Mutational analysis of a minibinder against competence protein TfoX

Target, TfoX from Alphaproteobacteria (possibly a single domain): MSVRPETRDYILDQLSAAGDVSARRMFGEMGLYCDGKFVGVICNDELFFKQTEQGRAFLPRLGLRPPYPGAHPYLHVTGDVLEDAGRAAELLKITTAALPMPPPRRPSRRKRAIRSEGEPSA

Starting minibinder, 72 residues: QNPEEFFSMYDYLQMVKEMGAEGLSPEELDIIVDLAWQYIAEELDEDEDIDEEGEEVMAEMLEIAKEYLENR

A model of the two together, with the target as the first chain:
């Protein structure tokens, strides 16, 4: 695995002031979400936020790096920034506000279960 | 048996790039990646352990990418 549970928990704790922050594991990486928006990833115990003009302006010394080979560059949130929870959370707030609303959602599996094969006979 | 122990986002990106060939822009790739992460957040809430079902998740993510590319 590329993301240790201790690293995930620390990152979520440090970012918690930004809003409703959560993570979802996919393969060896983790997706980071804030207030329902996909905002970044955790890969190899390193934190990356989607880049925005506003986020780059807030912390211009942070570099852009693909979180994994071939990916679009993200803002690499280094350990010294993450250690400052107030600044890290502010960067995440700025990033979340700048990102567009997510695209329309697919129908939920929960809806599939309710409408199963039995309904037409009734 | 024999495959990698689990997939990665790197593997996904390579498959998507092959699918899009010379017609895939960096912006389009970024959109496809966003759709994949949205699928994870919304469709897999009930199951947080993806390693055991990685092939099925990979296949669904590839279908999402394919639909995007066919409808762009």
């Amino acid at each position: 695995m590329s993301v240790r549970p201790e690293t995930r928990d620390y990152i979520l704790d440090q970012l918690s002031a930004a809003g409703d922050v959560s993570a979802r594991r996919m393969f060896g990486e983790m997706g980071l979400y804030c207030d329902g928006k996909f905002v970044g990833v955790i890969c190899n115990d390193e934190l990356f936020f989607k880049q925005t003009e506003q986020g780059r302006a807030f912390l211009p010394r942070l570099g852009l790096r693909p979180p994994y080979p071939g990916a679009h560059p993200y803002l690499h949130v280094t350990g010294d920034v993450l250690e400052d929870a107030g600044r890290a959370a502010e960067l995440l707030k700025i990033t979340t506000a700048a990102l567009p609303m997510p695209p329309p959602r697919r129908p939920s599996r929960r809806k599939r279960a309710i409408r199963s094969e039995g309904e037409p006979s009734a | 048996q024999n495959p990698e122990e689990f997939f990665s986002m790197y593997d996904y990106l390579q498959m998507v790039k092959e699918m899009g060939a010379e017609g895939l822009s960096p912006e389009e790739l970024d959109i496809i990646v966003d759709l994949a992460w949205q699928y994870i957040a919304e469709e897999l809430d009930e199951d947080e352990d993806i390693d055991e079902e990685g092939e099925e998740v990979m296949a669904e993510m590839l279908e999402i990418a394919k639909e995007y590319l066919e409808n762009r």

The site comprised several target strands, an exposed loop bearing F27, a loop running from Y68 to H72, and a proline- and arginine-rich stretch near the C-terminus. Helix 2 of the binder set W37 among target M26, E29, M30, G31, F38 and V41, while its D30 and D34 formed salt bridges with target K50. Helix 1 lay against the target's Y68 loop, and helix 3 covered target M26 and F27. All structures and binding effects here were computed, not measured, and may be mistaken. Each step mutated the best design so far, called the reference, and was compared with it.

Step 1. The L13Y variant was predicted to bind less tightly than the reference, here the starting design. In helix 1, binder L13 had rested against target Y68, G70 and A71, whereas tyrosine reached only the last two. Binder M9 also shifted from target M26 to F27, and binder E42 and M61 lost their packing against target R105 and M26, respectively. The larger, stiffer side chain probably fitted the loop poorly and nudged the binder out of place. Leucine was retained.

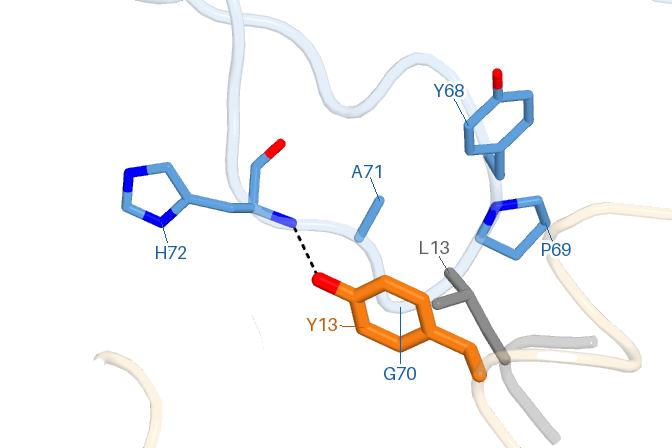
L13Y beside target Y68 to H72, with the old side chain in gray, the new one in orange and target residues in blue. Each close-up shows one of several predicted models, with close polar atoms joined by dashes; the text goes by what most predictions agree on, which may be fewer bonds.

Step 2. With D30Q, predicted binding deteriorated sharply. Binder D30, in helix 2, had formed a salt bridge with target K50 and leaned on H72. The variant could not be placed reliably on the target, so its contacts were unknown. Glutamine is longer and uncharged, which suggested that a short acidic side chain mattered beside this lysine. The mutation was discarded.

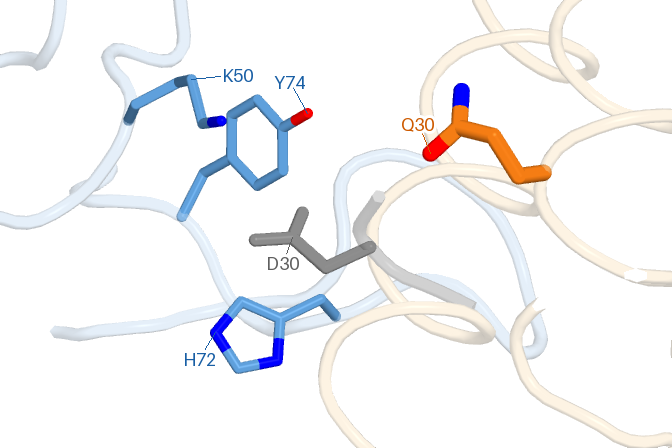
D30Q laid onto the reference pose, with target K50, H72 and Y74.

Step 3. The computed effect of A41K on binding was positive. Lysine kept the contact that alanine had made from helix 2 to target Y33, and binder Q38 gained a hydrogen bond to the backbone of target G36. The new positive charge lay near target R24, normally an unfavorable arrangement. The added hydrogen bond, and perhaps lysine's long aliphatic stem beside the aromatic ring, may have outweighed that repulsion. This variant became the reference.

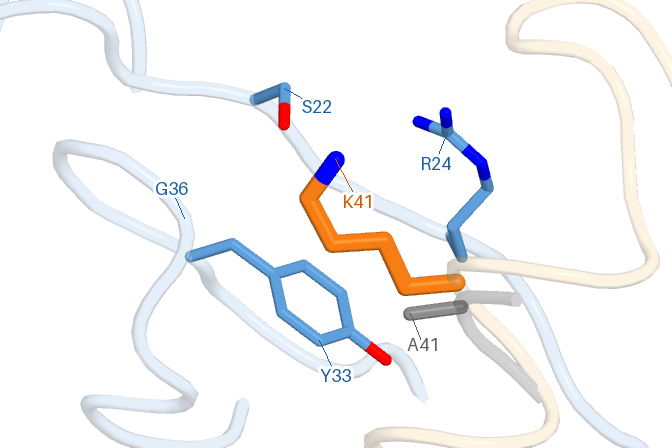
A41K with target S22, R24, Y33 and G36.

Step 4. Carrying E42H+M61L, the binder was expected to be much weaker than the reference. Binder E42, in helix 2, had lain against target R105 in a salt bridge, and binder M61, in helix 3, had contacted target M26. No dependable model of the complex emerged. Either removing an acid near the target's basic tail or replacing flexible methionine with branched leucine could have been responsible. Neither mutation was kept.

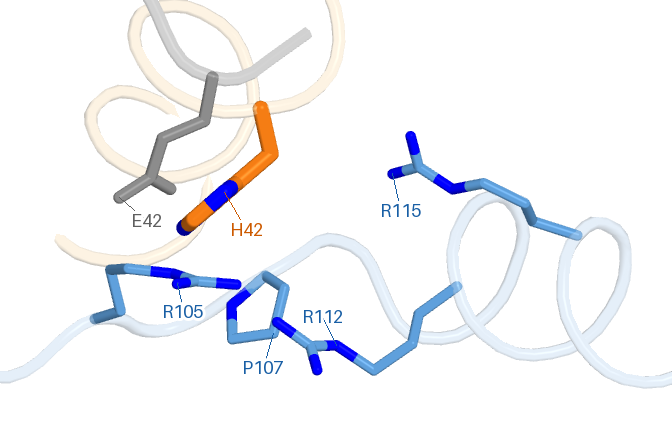
E42H superimposed on the reference pose, near target R105, P107, R112 and R115.

Step 5. The effect of F7Y+I50L, judged against the reference, was a large reduction in predicted binding. The binder's loop residue F7 had met target F27, and its helix 3 residue I50 had met target M26. The variant's position on the target was uncertain. Although both mutations were conservative, an added hydroxyl or a relocated branch may have disturbed the fit at this hydrophobic patch. Both were dropped.

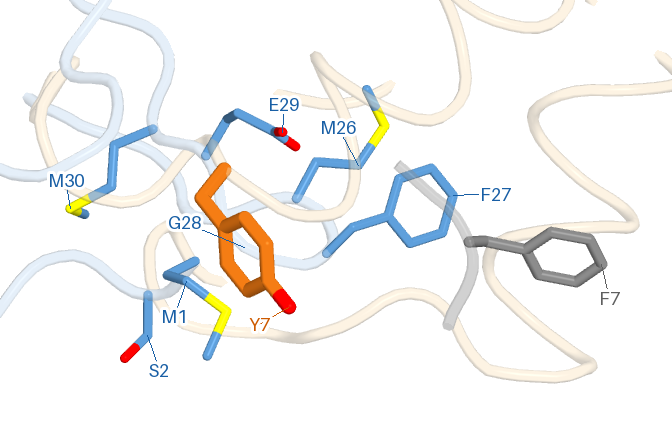
F7Y laid onto the reference pose, beside target residues including M26 to M30.

Step 6. The S8P+K17V+I50A variant was predicted to bind far less tightly than the reference and was set aside. Binder S8 had only grazed target F27 and E29, and binder K17 had only grazed G70, while binder I50 had sat against target M26. With no reliable pose, the cause stayed open. Alanine would remove hydrophobic surface, proline would constrain the loop before helix 1, and valine is a poorer helix former than lysine.

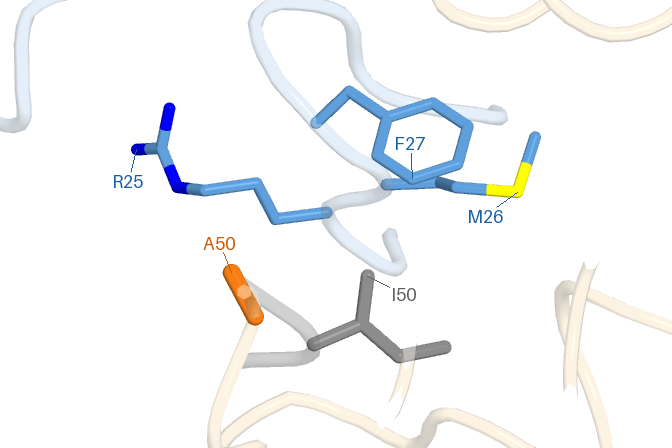
I50A superimposed on the reference pose, with target R25, M26 and F27.

Step 7. With V33A+L35F+E63N, modelled binding deteriorated. In helix 2, binder L35 had packed against target P103, but phenylalanine found no lasting contact. Binder position 33 kept a faint contact with target Y68 and lost one with Y74, and position 63, in helix 3, lost its marginal approach to target R109. Binder E43 gained a salt bridge to target R110, but binder L13 left target G70 and A71, and binder M9 left target E29. The lost packing apparently outweighed the new ion pair, and the reference stood.

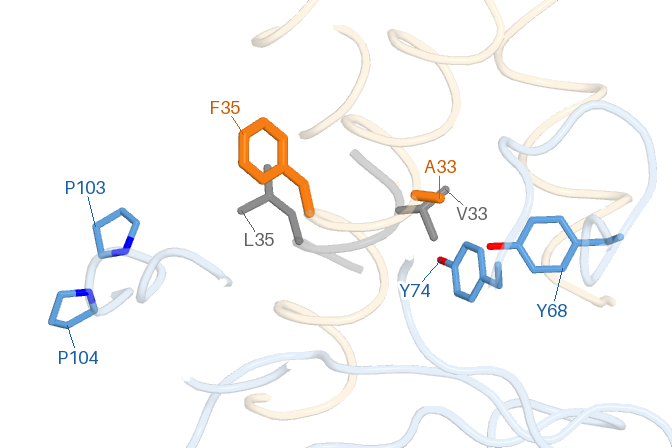
V33A+L35F with target Y68, Y74, P103 and P104.

Step 8. The predicted effect of P26E on binding was negative. At this position early in helix 2, both proline and glutamate merely brushed target H72. Further along, binder W37 gained packing against target Y33, and binder I40 and K41 gained backbone hydrogen bonds with target R24. However, binder D30 no longer packed against target H72, nor binder D34 against target F38 and K50. Proline may have helped to seat the beginning of the helix, and it was retained.

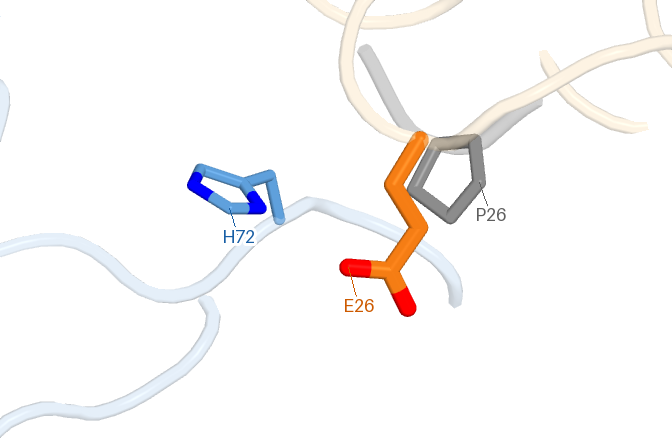
P26E beside target H72.

Step 9. Carrying L29H+L35V+E42I, the binder was computed to be weaker than the reference. All three mutations lay in helix 2. Binder position 29 remained at the fringe of target G70, the shorter V35 lost target P103, and I42 gave up the salt bridge and most of the contact with target R105. Binder D30 also lost its salt bridge to target K50, and binder L13 withdrew from target G70 and A71. These losses plausibly explained the decline without singling out a mutation, and none was kept.

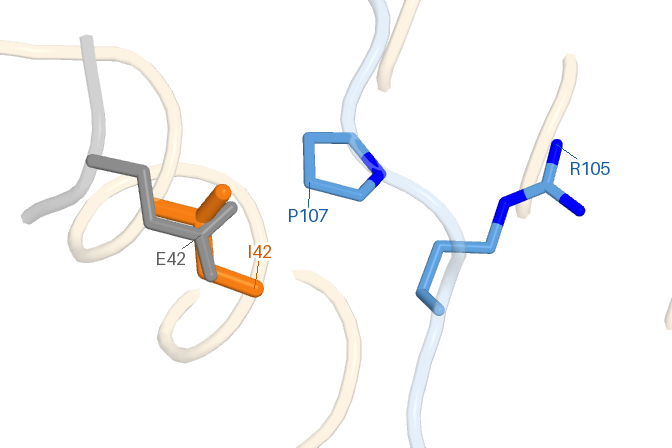
E42I with target R105 and P107.

Step 10. Relative to the reference, L13Y+I40L+E63P brought a large reduction in predicted binding. Binder Y13 formed a hydrogen bond to the backbone of target G70 but again lost Y68. Binder L40 kept only target M26, where isoleucine had also reached R24, and binder P63 had no stable partner. The hydrogen bond from binder Q38 to target G36 disappeared, as did some packing by binder M9 and D34. Step 1 implicated the tyrosine, and a proline within helix 3 may have added strain. The variant was discarded.

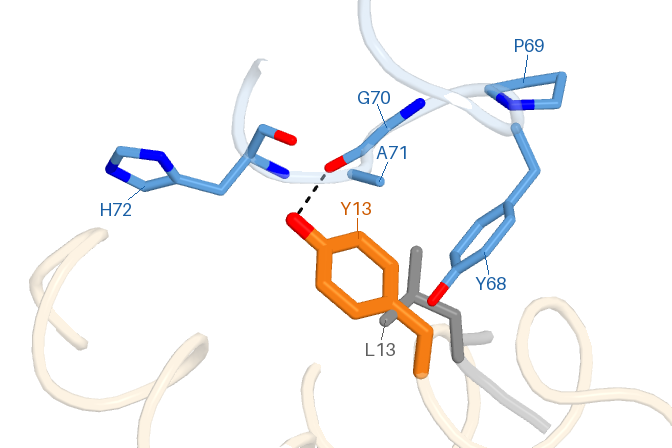
L13Y against the target loop from Y68 to H72.

Step 11. The K17R variant was predicted to bind about as tightly as the reference. Lysine, in helix 1, had made only slight contact with target G70, whereas arginine donated a hydrogen bond to its backbone. Such a bond may add little where water competes for the same groups. The reference kept its lysine.

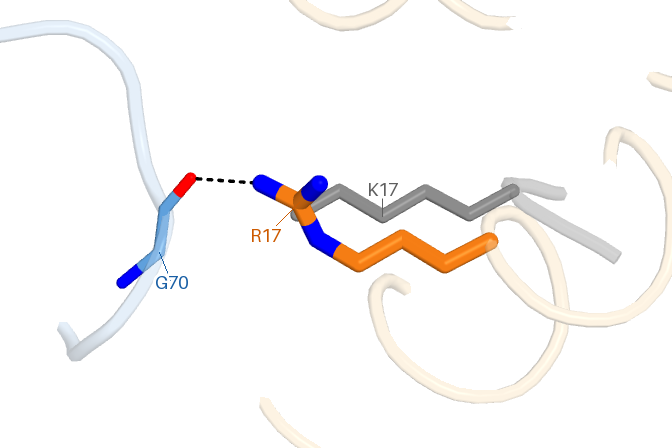
K17R beside target G70.

Step 12. With E42D+L44Y, predicted binding improved. Binder D42 stayed against target R105 and kept the negative charge, although the salt bridge was lost. In the loop after helix 2, binder Y44 preserved leucine's backbone hydrogen bond with target R24 and added packing against R110. Binder V57 also came into contact with target F27. Aromatic rings pair well with arginine, making the tyrosine a plausible contributor, but neither mutation was tested alone. Both joined A41K in the reference.

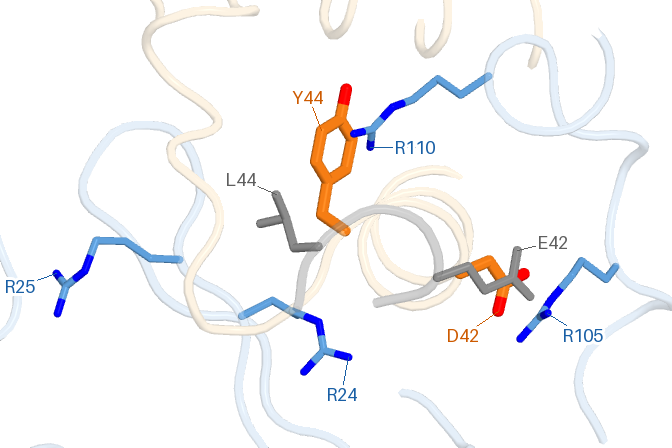
E42D+L44Y with target R24, R25, R105 and R110.

Step 13. The modelled effect of Y12F+I40V on binding was neutral. Binder position 12, in helix 1, had no persistent target contact with either ring. In helix 2, valine reached target R24 and M26 just as isoleucine had, suggesting that the smaller beta-branched side chain sufficed. The reference was unchanged.

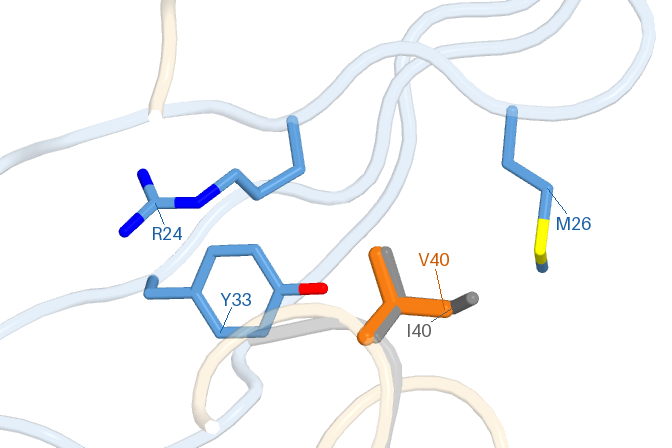
I40V with target R24, M26 and Y33.

Step 14. Carrying K41P, the binder was expected to be far weaker than the reference. Binder K41 had lain against target R24 and Y33, but proline lost Y33 and scarcely reached R24. Nearby, binder E43 lost its hydrogen bond and packing with target S108 and its backbone hydrogen bond with R110. New contacts from binder M9 to target F27 and binder Y44 to target R24 did not compensate. Proline, which lacks a backbone NH, probably distorted the end of helix 2. Lysine was retained.

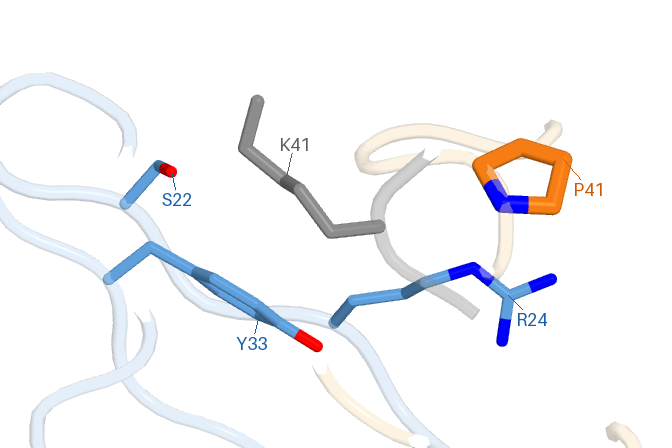
K41P with target S22, R24 and Y33.

Step 15. Judged against the reference, F7L+Q38A+D42Y greatly reduced predicted binding. Binder F7 had contacted target F27, binder Q38 had engaged target P102 and the G36 backbone, and binder D42 had rested on target R105. The variant yielded no trustworthy pose. It removed an aromatic ring, a hydrogen-bonding amide and a negative charge at once, and any of these could have mattered. All three mutations were dropped.

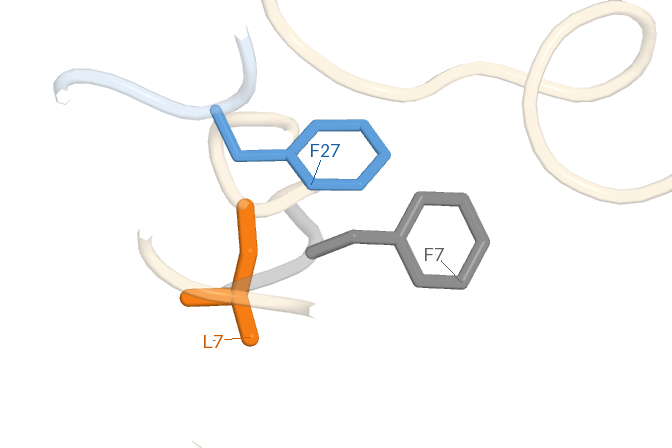
F7L laid onto the reference pose, beside target F27.

Step 16. The Y10E+I40V+G54A variant was predicted to bind more tightly than the reference. Binder E10 still contacted target P69, binder V40 still met target R24 and M26, and binder A54 remained at the edge of target F27. The only gain was a backbone hydrogen bond between binder K41 and target R24, so the contacts explained little. Alanine may have steadied helix 3, and glutamate may have suited the target's positive charge, but no mutation was isolated. All three were carried forward.

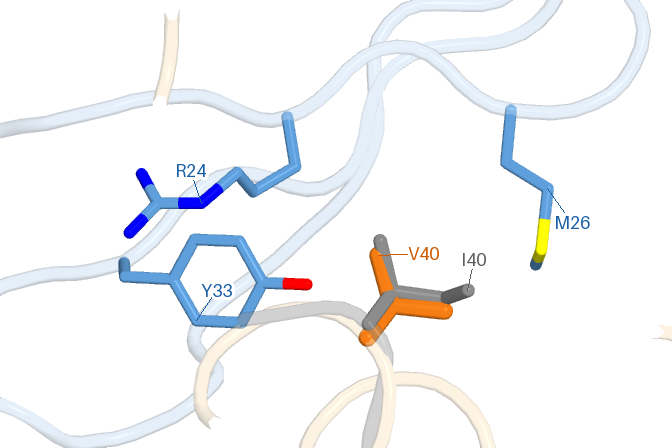
I40V beside target R24, M26 and Y33.

Step 17. With Y12F+D45P, computed binding deteriorated. Binder position 12 again made no lasting contact. The binder's loop residue D45 had formed a salt bridge with target K111, whereas proline only skimmed target R24. Hydrogen bonds from binder K41 to target R24 and binder D51 to target F27 were lost, although binder E43 and E53 gained salt bridges to target R105 and R112, respectively. Because Y12F had been tolerated alongside I40V in step 13, the lost charge and stiffened loop at position 45 were the likelier cause. Neither mutation was kept.

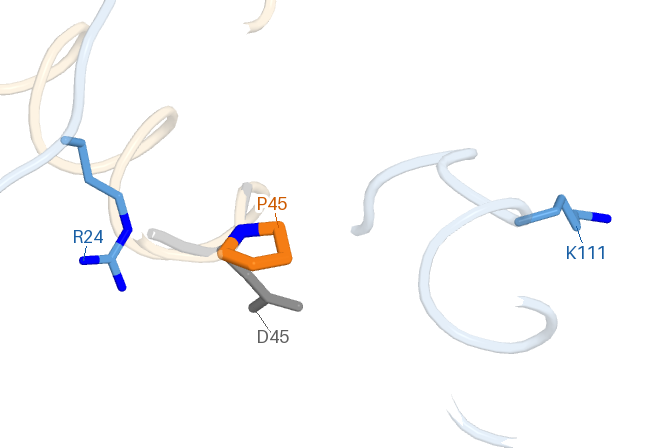
D45P with target R24 and K111.

The best design came from step 16 and carried Y10E+I40V+A41K+E42D+L44Y+G54A. It was predicted to bind far better than the starting design, and its interface was modelled with confidence.

Final sequence: QNPEEFFSMEDYLQMVKEMGAEGLSPEELDIIVDLAWQYVKDEYDEDEDIDEEAEEVMAEMLEIAKEYLENR

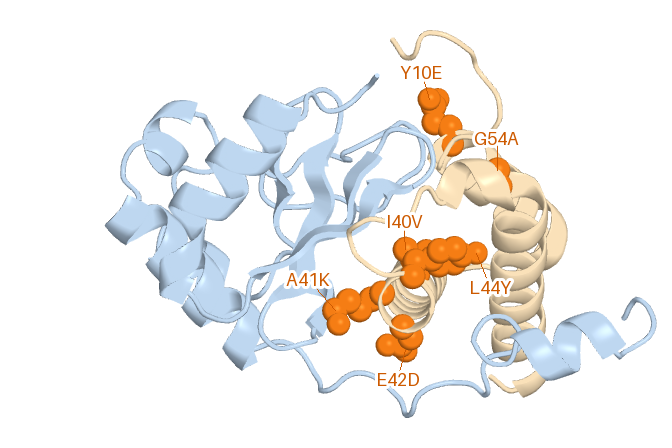
The final complex, with the target in pale blue, the binder in pale orange and the side chains that differ from the start as orange spheres.

Overall, the predictions favored a hydrophobic center bordered by acids. Binder W37, never mutated, lay across the target strands, with a beta-branched isoleucine or valine at binder position 40 beside target R24 and M26. Binder F7, I50, M58 and M61 covered the target's M26 and F27 patch. Leucine suited binder position 13 against the target's Y68 loop, and probably position 35 against target P103. Lysine was preferred to alanine at binder position 41 beside target Y33, with binder Q38 bonding to the target backbone nearby.

Around that center, the favored design placed D30 and D34 at target K50 and E46 at target R24. It met the target's basic tail with the acids D42, E43, D45, E48, E53, E60 and E67 and the aromatic Y44. The predictions argued against a neutral amide at binder position 30, tyrosine at 13, glutamate in place of P26, and new prolines at the end of helix 2 or in the following loop. Changes to binder F7, I50 and M61 also fared poorly, though only combinations were tested. An extra hydrogen bond or salt bridge was not favored when it came at the cost of existing packing.